The target is a thioesterase domain-containing protein from Actinomycetota.

Target sequence: MENPFEDRRTFVGYTGIEMTEIGPDCAAGRLVITEDHHQPYGIVHGGVYCTLSETVASTGAATWAQAQGMAGAVGLTNITNFLKATTSGTLHAVATPVHRGRTQQIWNVEITREEDGRLVAQSQVRLQNVRDVSAF

Starting minibinder: MSREEALRLMDRVLAAVKERNKGFGEFEIRHELEGDANKVFVRKKGRELRMPVYLPGFRSEAMIANYVDYFARIFLRNQ

Computed backbone of the complex, before any changes:
Amino acid sequence: MENPFEDRRTFVGYTGIEMTEIGPDCAAGRLVITEDHHQPYGIVHGGVYCTLSETVASTGAATWAQAQGMAGAVGLTNITNFLKATTSGTLHAVATPVHRGRTQQIWNVEITREEDGRLVAQSQVRLQNVRDVSAF
Amino acid sequence: MSREEALRLMDRVLAAVKERNKGFGEFEIRHELEGDANKVFVRKKGRELRMPVYLPGFRSEAMIANYVDYFARIFLRNQ
Repeated sequence: MENPFEDRRTFVGYTGIEMTEIGPDCAAGRLVITEDHHQPYGIVHGGVYCTLSETVASTGAATWAQAQGMAGAVGLTNITNFLKATTSGTLHAVATPVHRGRTQQIWNVEITREEDGRLVAQSQVRLQNVRDVSAF
Repeated sequence: MSREEALRLMDRVLAAVKERNKGFGEFEIRHELEGDANKVFVRKKGRELRMPVYLPGFRSEAMIANYVDYFARIFLRNQ
């Protein structure tokens, strides 16, 4: 991949997830829930939380890797606990590091509803550091 | 790269990102040096995206511009 950030349709763009904070020690994002995020019974699909967690964790991990002179990071494992069913409103995700090593990172993600502050999902995401863009 | 060269590079990057995203109406984009990072700020309708750019992690000016544009575009689209 010559330029991985070239403007093209991406899954994150498709979902409506936006980053609100990008940093090596913390990353945050938000998602306004629409009917496109629902599963057939009318609650937010579990995969939405997985995607939101993956996005904010990988952005934080990649930012830290870049601060270390590496190219970024790619996901290896995503474990997401779905704690409360949600139908509408806005999700807020905050990712913070658990471990940042030479080859791998682990980030914790908490997803809350902006409207009442309730924790609705929690994840740990493990990522592989990537030393240069040629490895992509 | 000297501090001056980095600031001029970021000037060009932000000018390119501003042009690419002019279709989203009025917004502000600026940069400043904070410690070892070139921080970029994108502001629209009272909301702000803040992101660091660590220049050594990028192979070219074009790559830096696309990196900033990727996050800026998603932020601006949602405003």

All structures and binding effects here are computed, and would need experiments to confirm them.

## Round 1: Y54L

Y54L is predicted to underperform the starting design, which stays the current lead. The binder's Y54 sits in a loop and lies against Q66 and A67 on a target helix. With leucine there, no reliable binding arrangement emerges. Leucine is hydrophobic too, but probably lacks the reach and flat face of the ring.

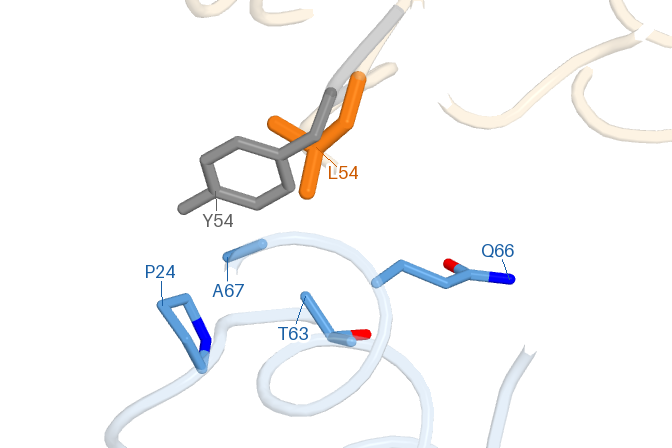
Y54L near target P24, T63, Q66 and A67, with the old side chain in gray, the new one in orange and target residues in blue. Here and below, any dashes link polar atoms that lie close in one sampled model; some don't hold up in repeat predictions, and the text doesn't count them.

## Round 2: L49V

With L49V, modelled binding drops. L49, on the binder's third strand, rests against T20 and I22 of a target strand, and the valine variant cannot be placed with confidence. Valine suits strands well, so the likelier problem is that it is too short to cover this patch.

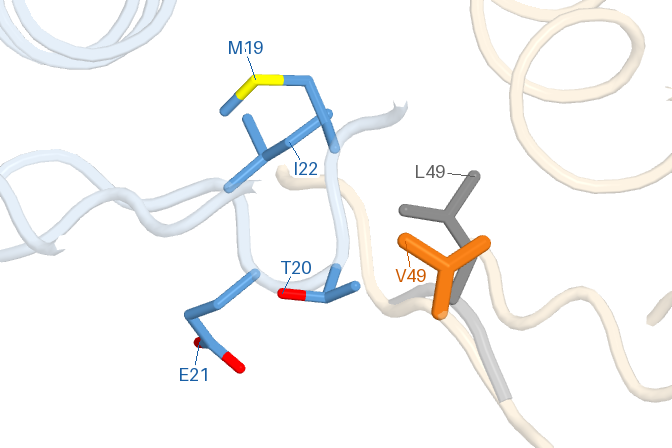
L49V laid onto the earlier design's pose, beside target M19, T20, E21 and I22.

## Round 3: K22R

The K22R binder is expected to perform like the current lead, which is kept. Neither residue holds a lasting target contact from this spot in the binder's first helix, and the positive charge is preserved. Some contacts shuffle elsewhere, including loss of the salt bridge from binder R50 to target E21, with no apparent net cost.

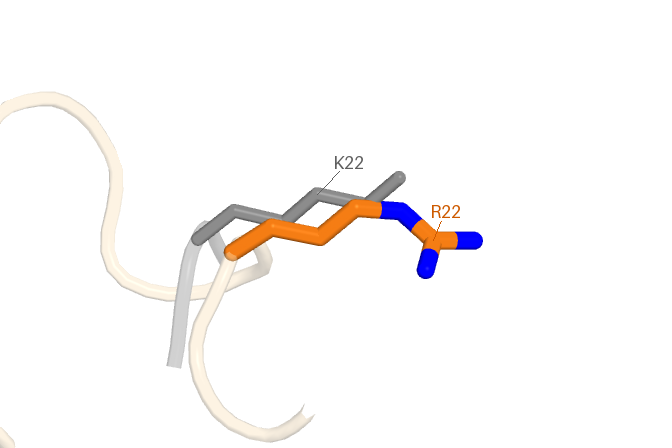
K22R, with no target residue close enough to draw.

## Round 4: L49S

L49S leaves a weaker predicted binder. The leucine's packing on target T20 and I22 gives way to an uncertain placement of the whole binder. Serine is both short and polar, so together with valine it suggests that this position needs a longer nonpolar side chain.

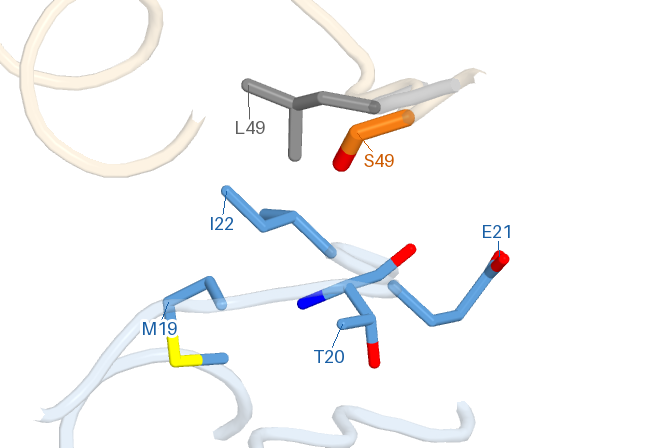
L49S laid onto the earlier design's pose, next to target M19, T20, E21 and I22.

## Round 5: Y54S

The Y54S complex is predicted to hold less tightly than the current lead's. Serine keeps a hydroxyl but removes the ring that covers target Q66 and A67, and no dependable pose remains. Since neither leucine nor serine stands in for tyrosine, the large aromatic surface is probably what matters.

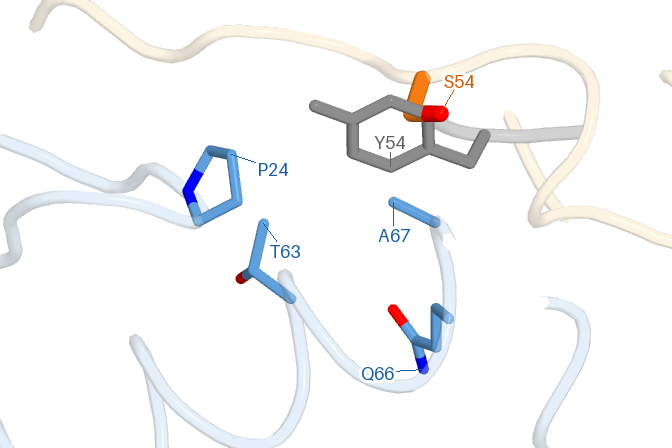
Y54S with target P24, T63, Q66 and A67.

## Round 6: A62L and Y70I

Together, A62L and Y70I fall behind the current lead in the prediction. Both sit in the binder's second helix, where A62 only grazes target N3 and Y70 leans on target T10. The variant has no well-defined pose. Losing the ring could be responsible, as could adding bulk at 62, but the pair cannot be separated here.

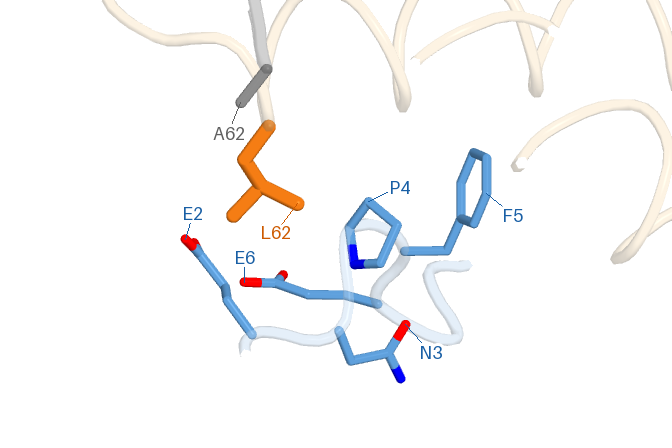
A62L, shown with target E2, N3, P4, F5 and E6.

## Round 7: G57Y

G57Y lowers computed binding. The binder's G57 is a loop residue that just brushes target M70, and with tyrosine the complex becomes uncertain. Glycine allows backbone angles that other residues resist, so a large ring may distort the loop or simply crowd the target.

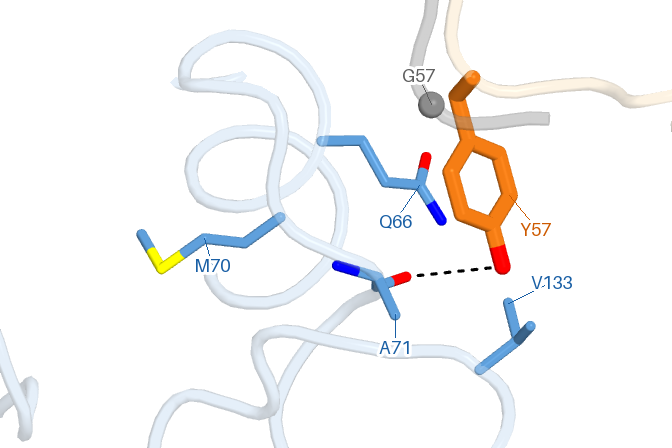
G57Y near target Q66, M70, A71 and V133.

## Round 8: A62R

A62R is predicted to perform about as well as the current lead, and is not carried forward. Arginine, like alanine, makes only glancing contact with target N3, while binder Y70 picks up target F5. Position 62 can apparently take a long side chain. That casts some suspicion on Y70I in round 6, though leucine may behave differently from arginine.

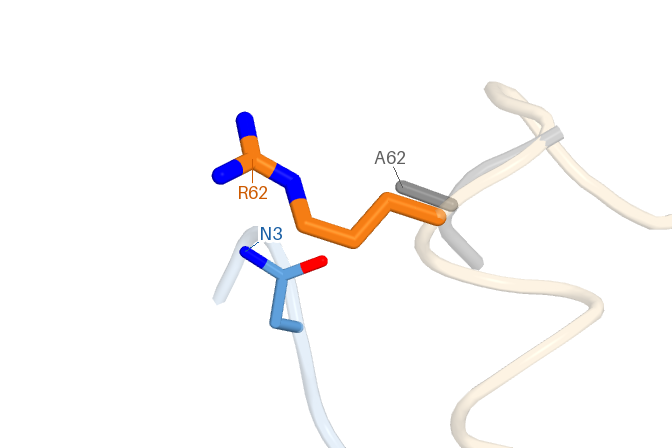
A62R beside target N3.

## Round 9: I74W

I74W makes the design a weaker binder in the model. I74, in the binder's second helix, packs against target E18, and the tryptophan variant finds no convincing fit. The rigid indole is plausibly too large for the space beside the target strand.

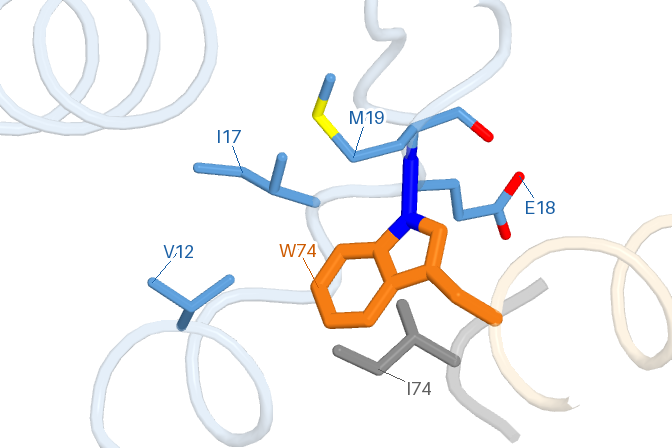
I74W among target V12, I17, E18 and M19.

## Round 10: Y67W

The Y67W complex is predicted to bind far more tightly, and this variant becomes the current lead. In the binder's second helix, Y67 packs on target F5 and hydrogen-bonds to target Q66. Tryptophan trades those contacts for packing against A62 and Q66 on the target helix.

Elsewhere, binder Y54 gains target T63, binder F58 gains target Q66, and binder I74 gains target V12. Binder L49 lets go of target T20 and I22, and the salt bridge from R50 to target E21 is lost. The broader ring seems to seat the binder better against the helix, enough to outweigh those losses.

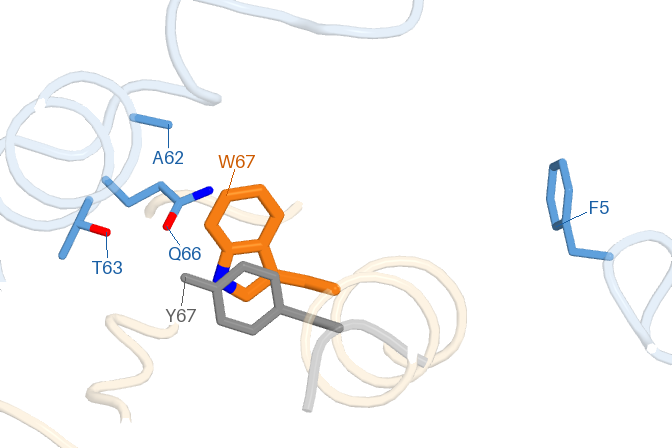
Y67W with target F5, A62, T63 and Q66.

## Round 11: P56V

P56V outperforms the current lead in the prediction and replaces it. Proline in this binder loop hardly reaches target G69, whereas valine packs against it. Glycine leaves its backbone exposed, and a small branched side chain can lie close to that surface. Removing proline's constraint may also help the loop settle.

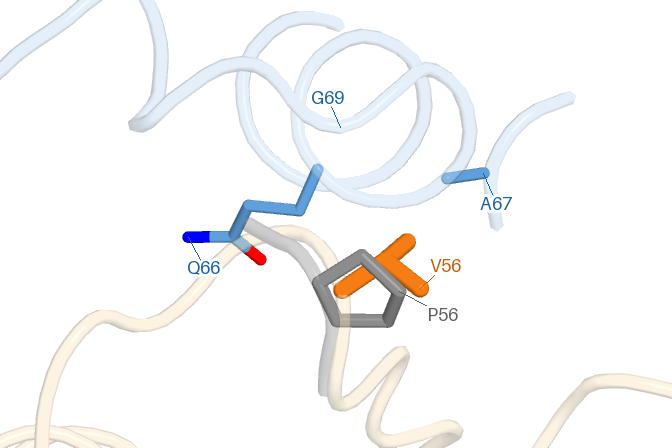
P56V near target Q66, A67 and G69.

## Round 12: I64V

With I64V, modelled binding rises, and the mutation is carried forward. Neither residue keeps a target contact from this position in the second helix, so the effect is presumably indirect. Binder A16, V17 and R20 now pack on target F5, while binder R59 loses a salt bridge to target D132. Trimming a methyl group may let the binder's helices shift, but the contacts do not establish the cause.

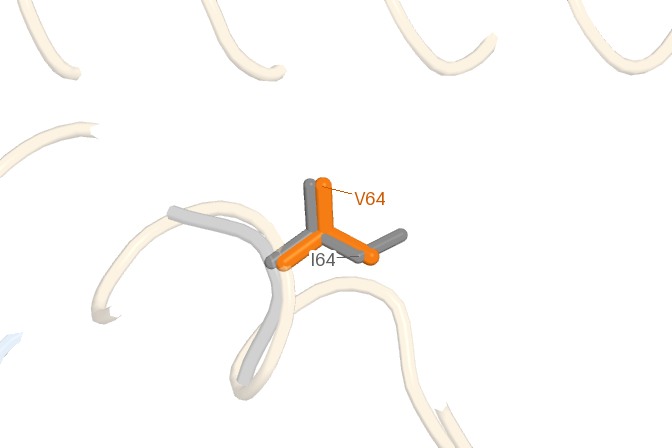
I64V, with no target residue near enough to show.

## Round 13: R20I

The R20I binder is expected to fall far short of the current lead. R20, in the binder's first helix, packs on target F5, and with isoleucine the binder has no trustworthy placement. Arginine's long, flexible chain can lie along a ring while its charged tip stays solvated. A short, branched residue may miss that contact or unsettle the helix.

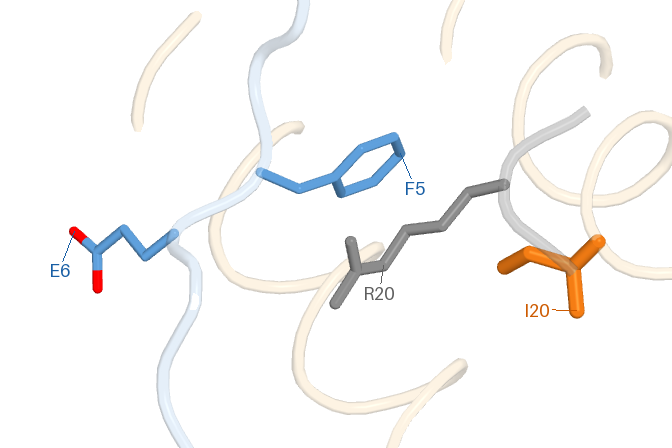
R20I laid onto the earlier design's pose, near target F5 and E6.

## Round 14: R77T

R77T leaves predicted binding about the same, so the current lead stands. R77, late in the binder's second helix, touches target G13, while threonine holds no target contact. Binder A16, V17 and R20 also come away from target F5. These contacts look dispensable, which suggests that the large loss with R20I involves more than F5 packing.

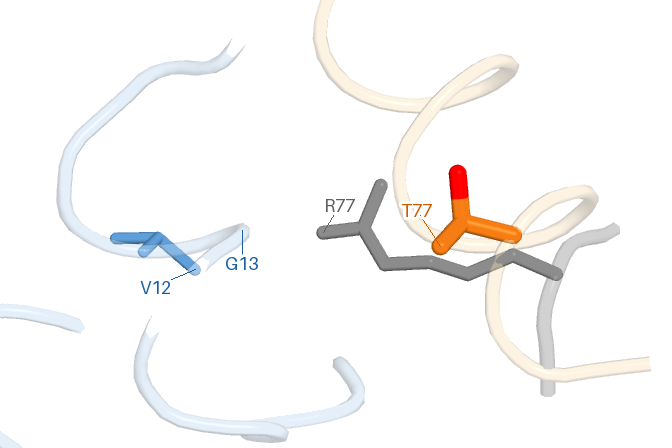
R77T beside target V12 and G13.

## Round 15: G57Q and F58S

The complex carrying G57Q and F58S is predicted to bind far less tightly than the current lead's. In the lead's loop, G57 makes a backbone hydrogen bond with target Q66, and F58 packs on that same residue. Q57 keeps no stable contact. S58 instead hydrogen-bonds to the backbone of target G69, M70 and A71, and packs on A71.

The binder shifts, with R59 moving onto target Q66 and Y70 onto target V12, while Y54 leaves target T63 and A16 and V17 leave target F5. The new hydrogen bonds evidently do not compensate. Neither mutation can be blamed alone, although the result fits the preference for glycine suggested by G57Y.

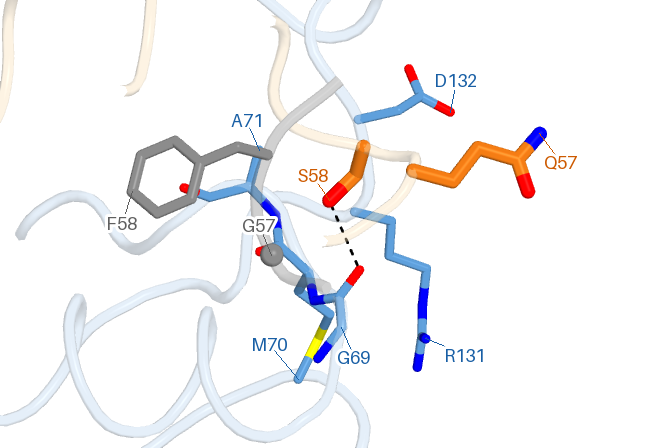
G57Q and F58S, with the old binder laid onto the new pose, near target G69, M70, A71, R131 and D132.

## Round 16: P52A and I74N

P52A with I74N is predicted to beat the current lead, and both mutations are kept. P52, on the binder's third strand, packs on target I22 and G23. Alanine forms a backbone hydrogen bond with I22 instead, and it has the amide hydrogen that proline lacks for strand pairing. At binder position 74, isoleucine's packing on target V12 gives way to asparagine's light contact with V12, G13, I17 and E18.

Along the strand, binder L49 gains target M19 and T20, and binder R47 gains target R30, while the first helix releases target F5. Better strand pairing is an attractive explanation, but neither mutation is tested alone.

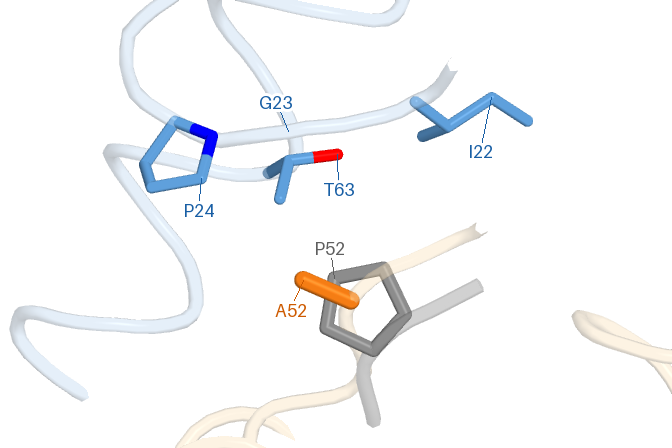
P52A with target I22, G23, P24 and T63.

## Round 17: L49M

With L49M, modelled binding holds steady, and the current lead keeps its leucine. Methionine still covers target T20 and I22, though it gives up M19. Binder N74 gains hydrogen bonds to the backbone of target I17 and M19, while binder N78 loses its bond to target G16. Valine and serine were tried on an earlier design, but all these results fit a need for nonpolar reach at position 49.

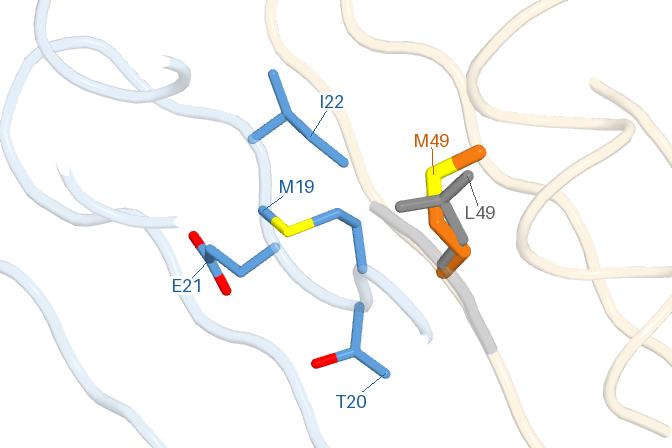
L49M against target M19, T20, E21 and I22.

## Round 18: R73K

The R73K binder is predicted to perform like the current lead, and is not adopted. By now R73, in the second helix, only skims target F5, E6 and D7, while lysine packs against D7. Both offer a flexible positive side chain near an acidic loop, which probably makes them interchangeable.

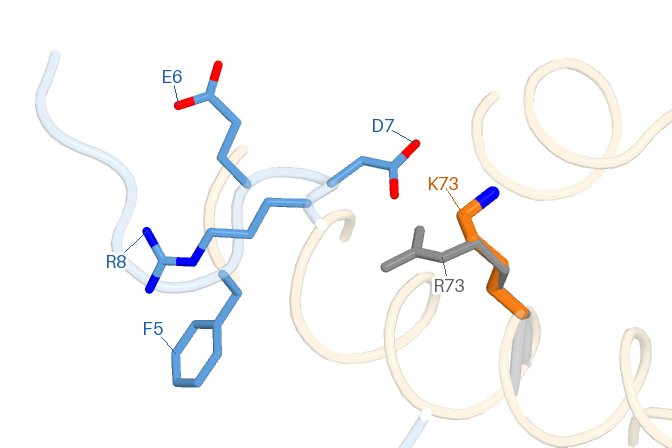
R73K near target F5, E6, D7 and R8.

## The resulting design

The best design overall comes from round 16 and carries P52A, P56V, I64V, Y67W and I74N. Its modelled interface is confident, and it is predicted to bind far better than the starting design.

Final sequence: MSREEALRLMDRVLAAVKERNKGFGEFEIRHELEGDANKVFVRKKGRELRMAVYLVGFRSEAMVANWVDYFARNFLRNQ

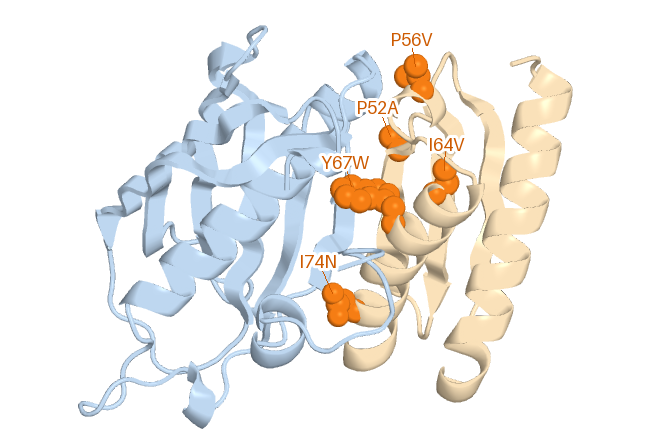
The whole final complex, with the target in pale blue, the binder in pale orange and side chains that differ from the start as orange spheres.

## What this target wants

The predictions favor a binder that pairs with the target's strand around T20 to I22. Binder R50 and A52 supply backbone hydrogen bonds there, and R50 also forms a salt bridge with target E21. Binder position 49 does best with a long nonpolar residue, leucine or methionine, while binder M51 and F71 add packing on target I22.

On the target helix from T59 to A67, the predictions favor aromatic surfaces. Binder W67 against target A62 and Q66 gives the largest single gain, supported by binder Y54, F58 and F71. The binder loop does best with valine at 56, against target G69, and glycine at 57, whose backbone bonds to target Q66. Valine at 64 appears to help indirectly.

Toward the edges, the final model links binder R59 to target D132, and binder N78 and Q79 to target E18, though these positions are untested. Binder positions 22, 62, 73 and 77 tolerate the polar or charged swaps tried.

The predictions argue against short side chains at binder position 49, losing the ring at 54, replacing the glycine at 57, tryptophan at 74 and isoleucine at 20. Binder F58 and Y70 are also worth keeping, although each is changed only alongside another mutation.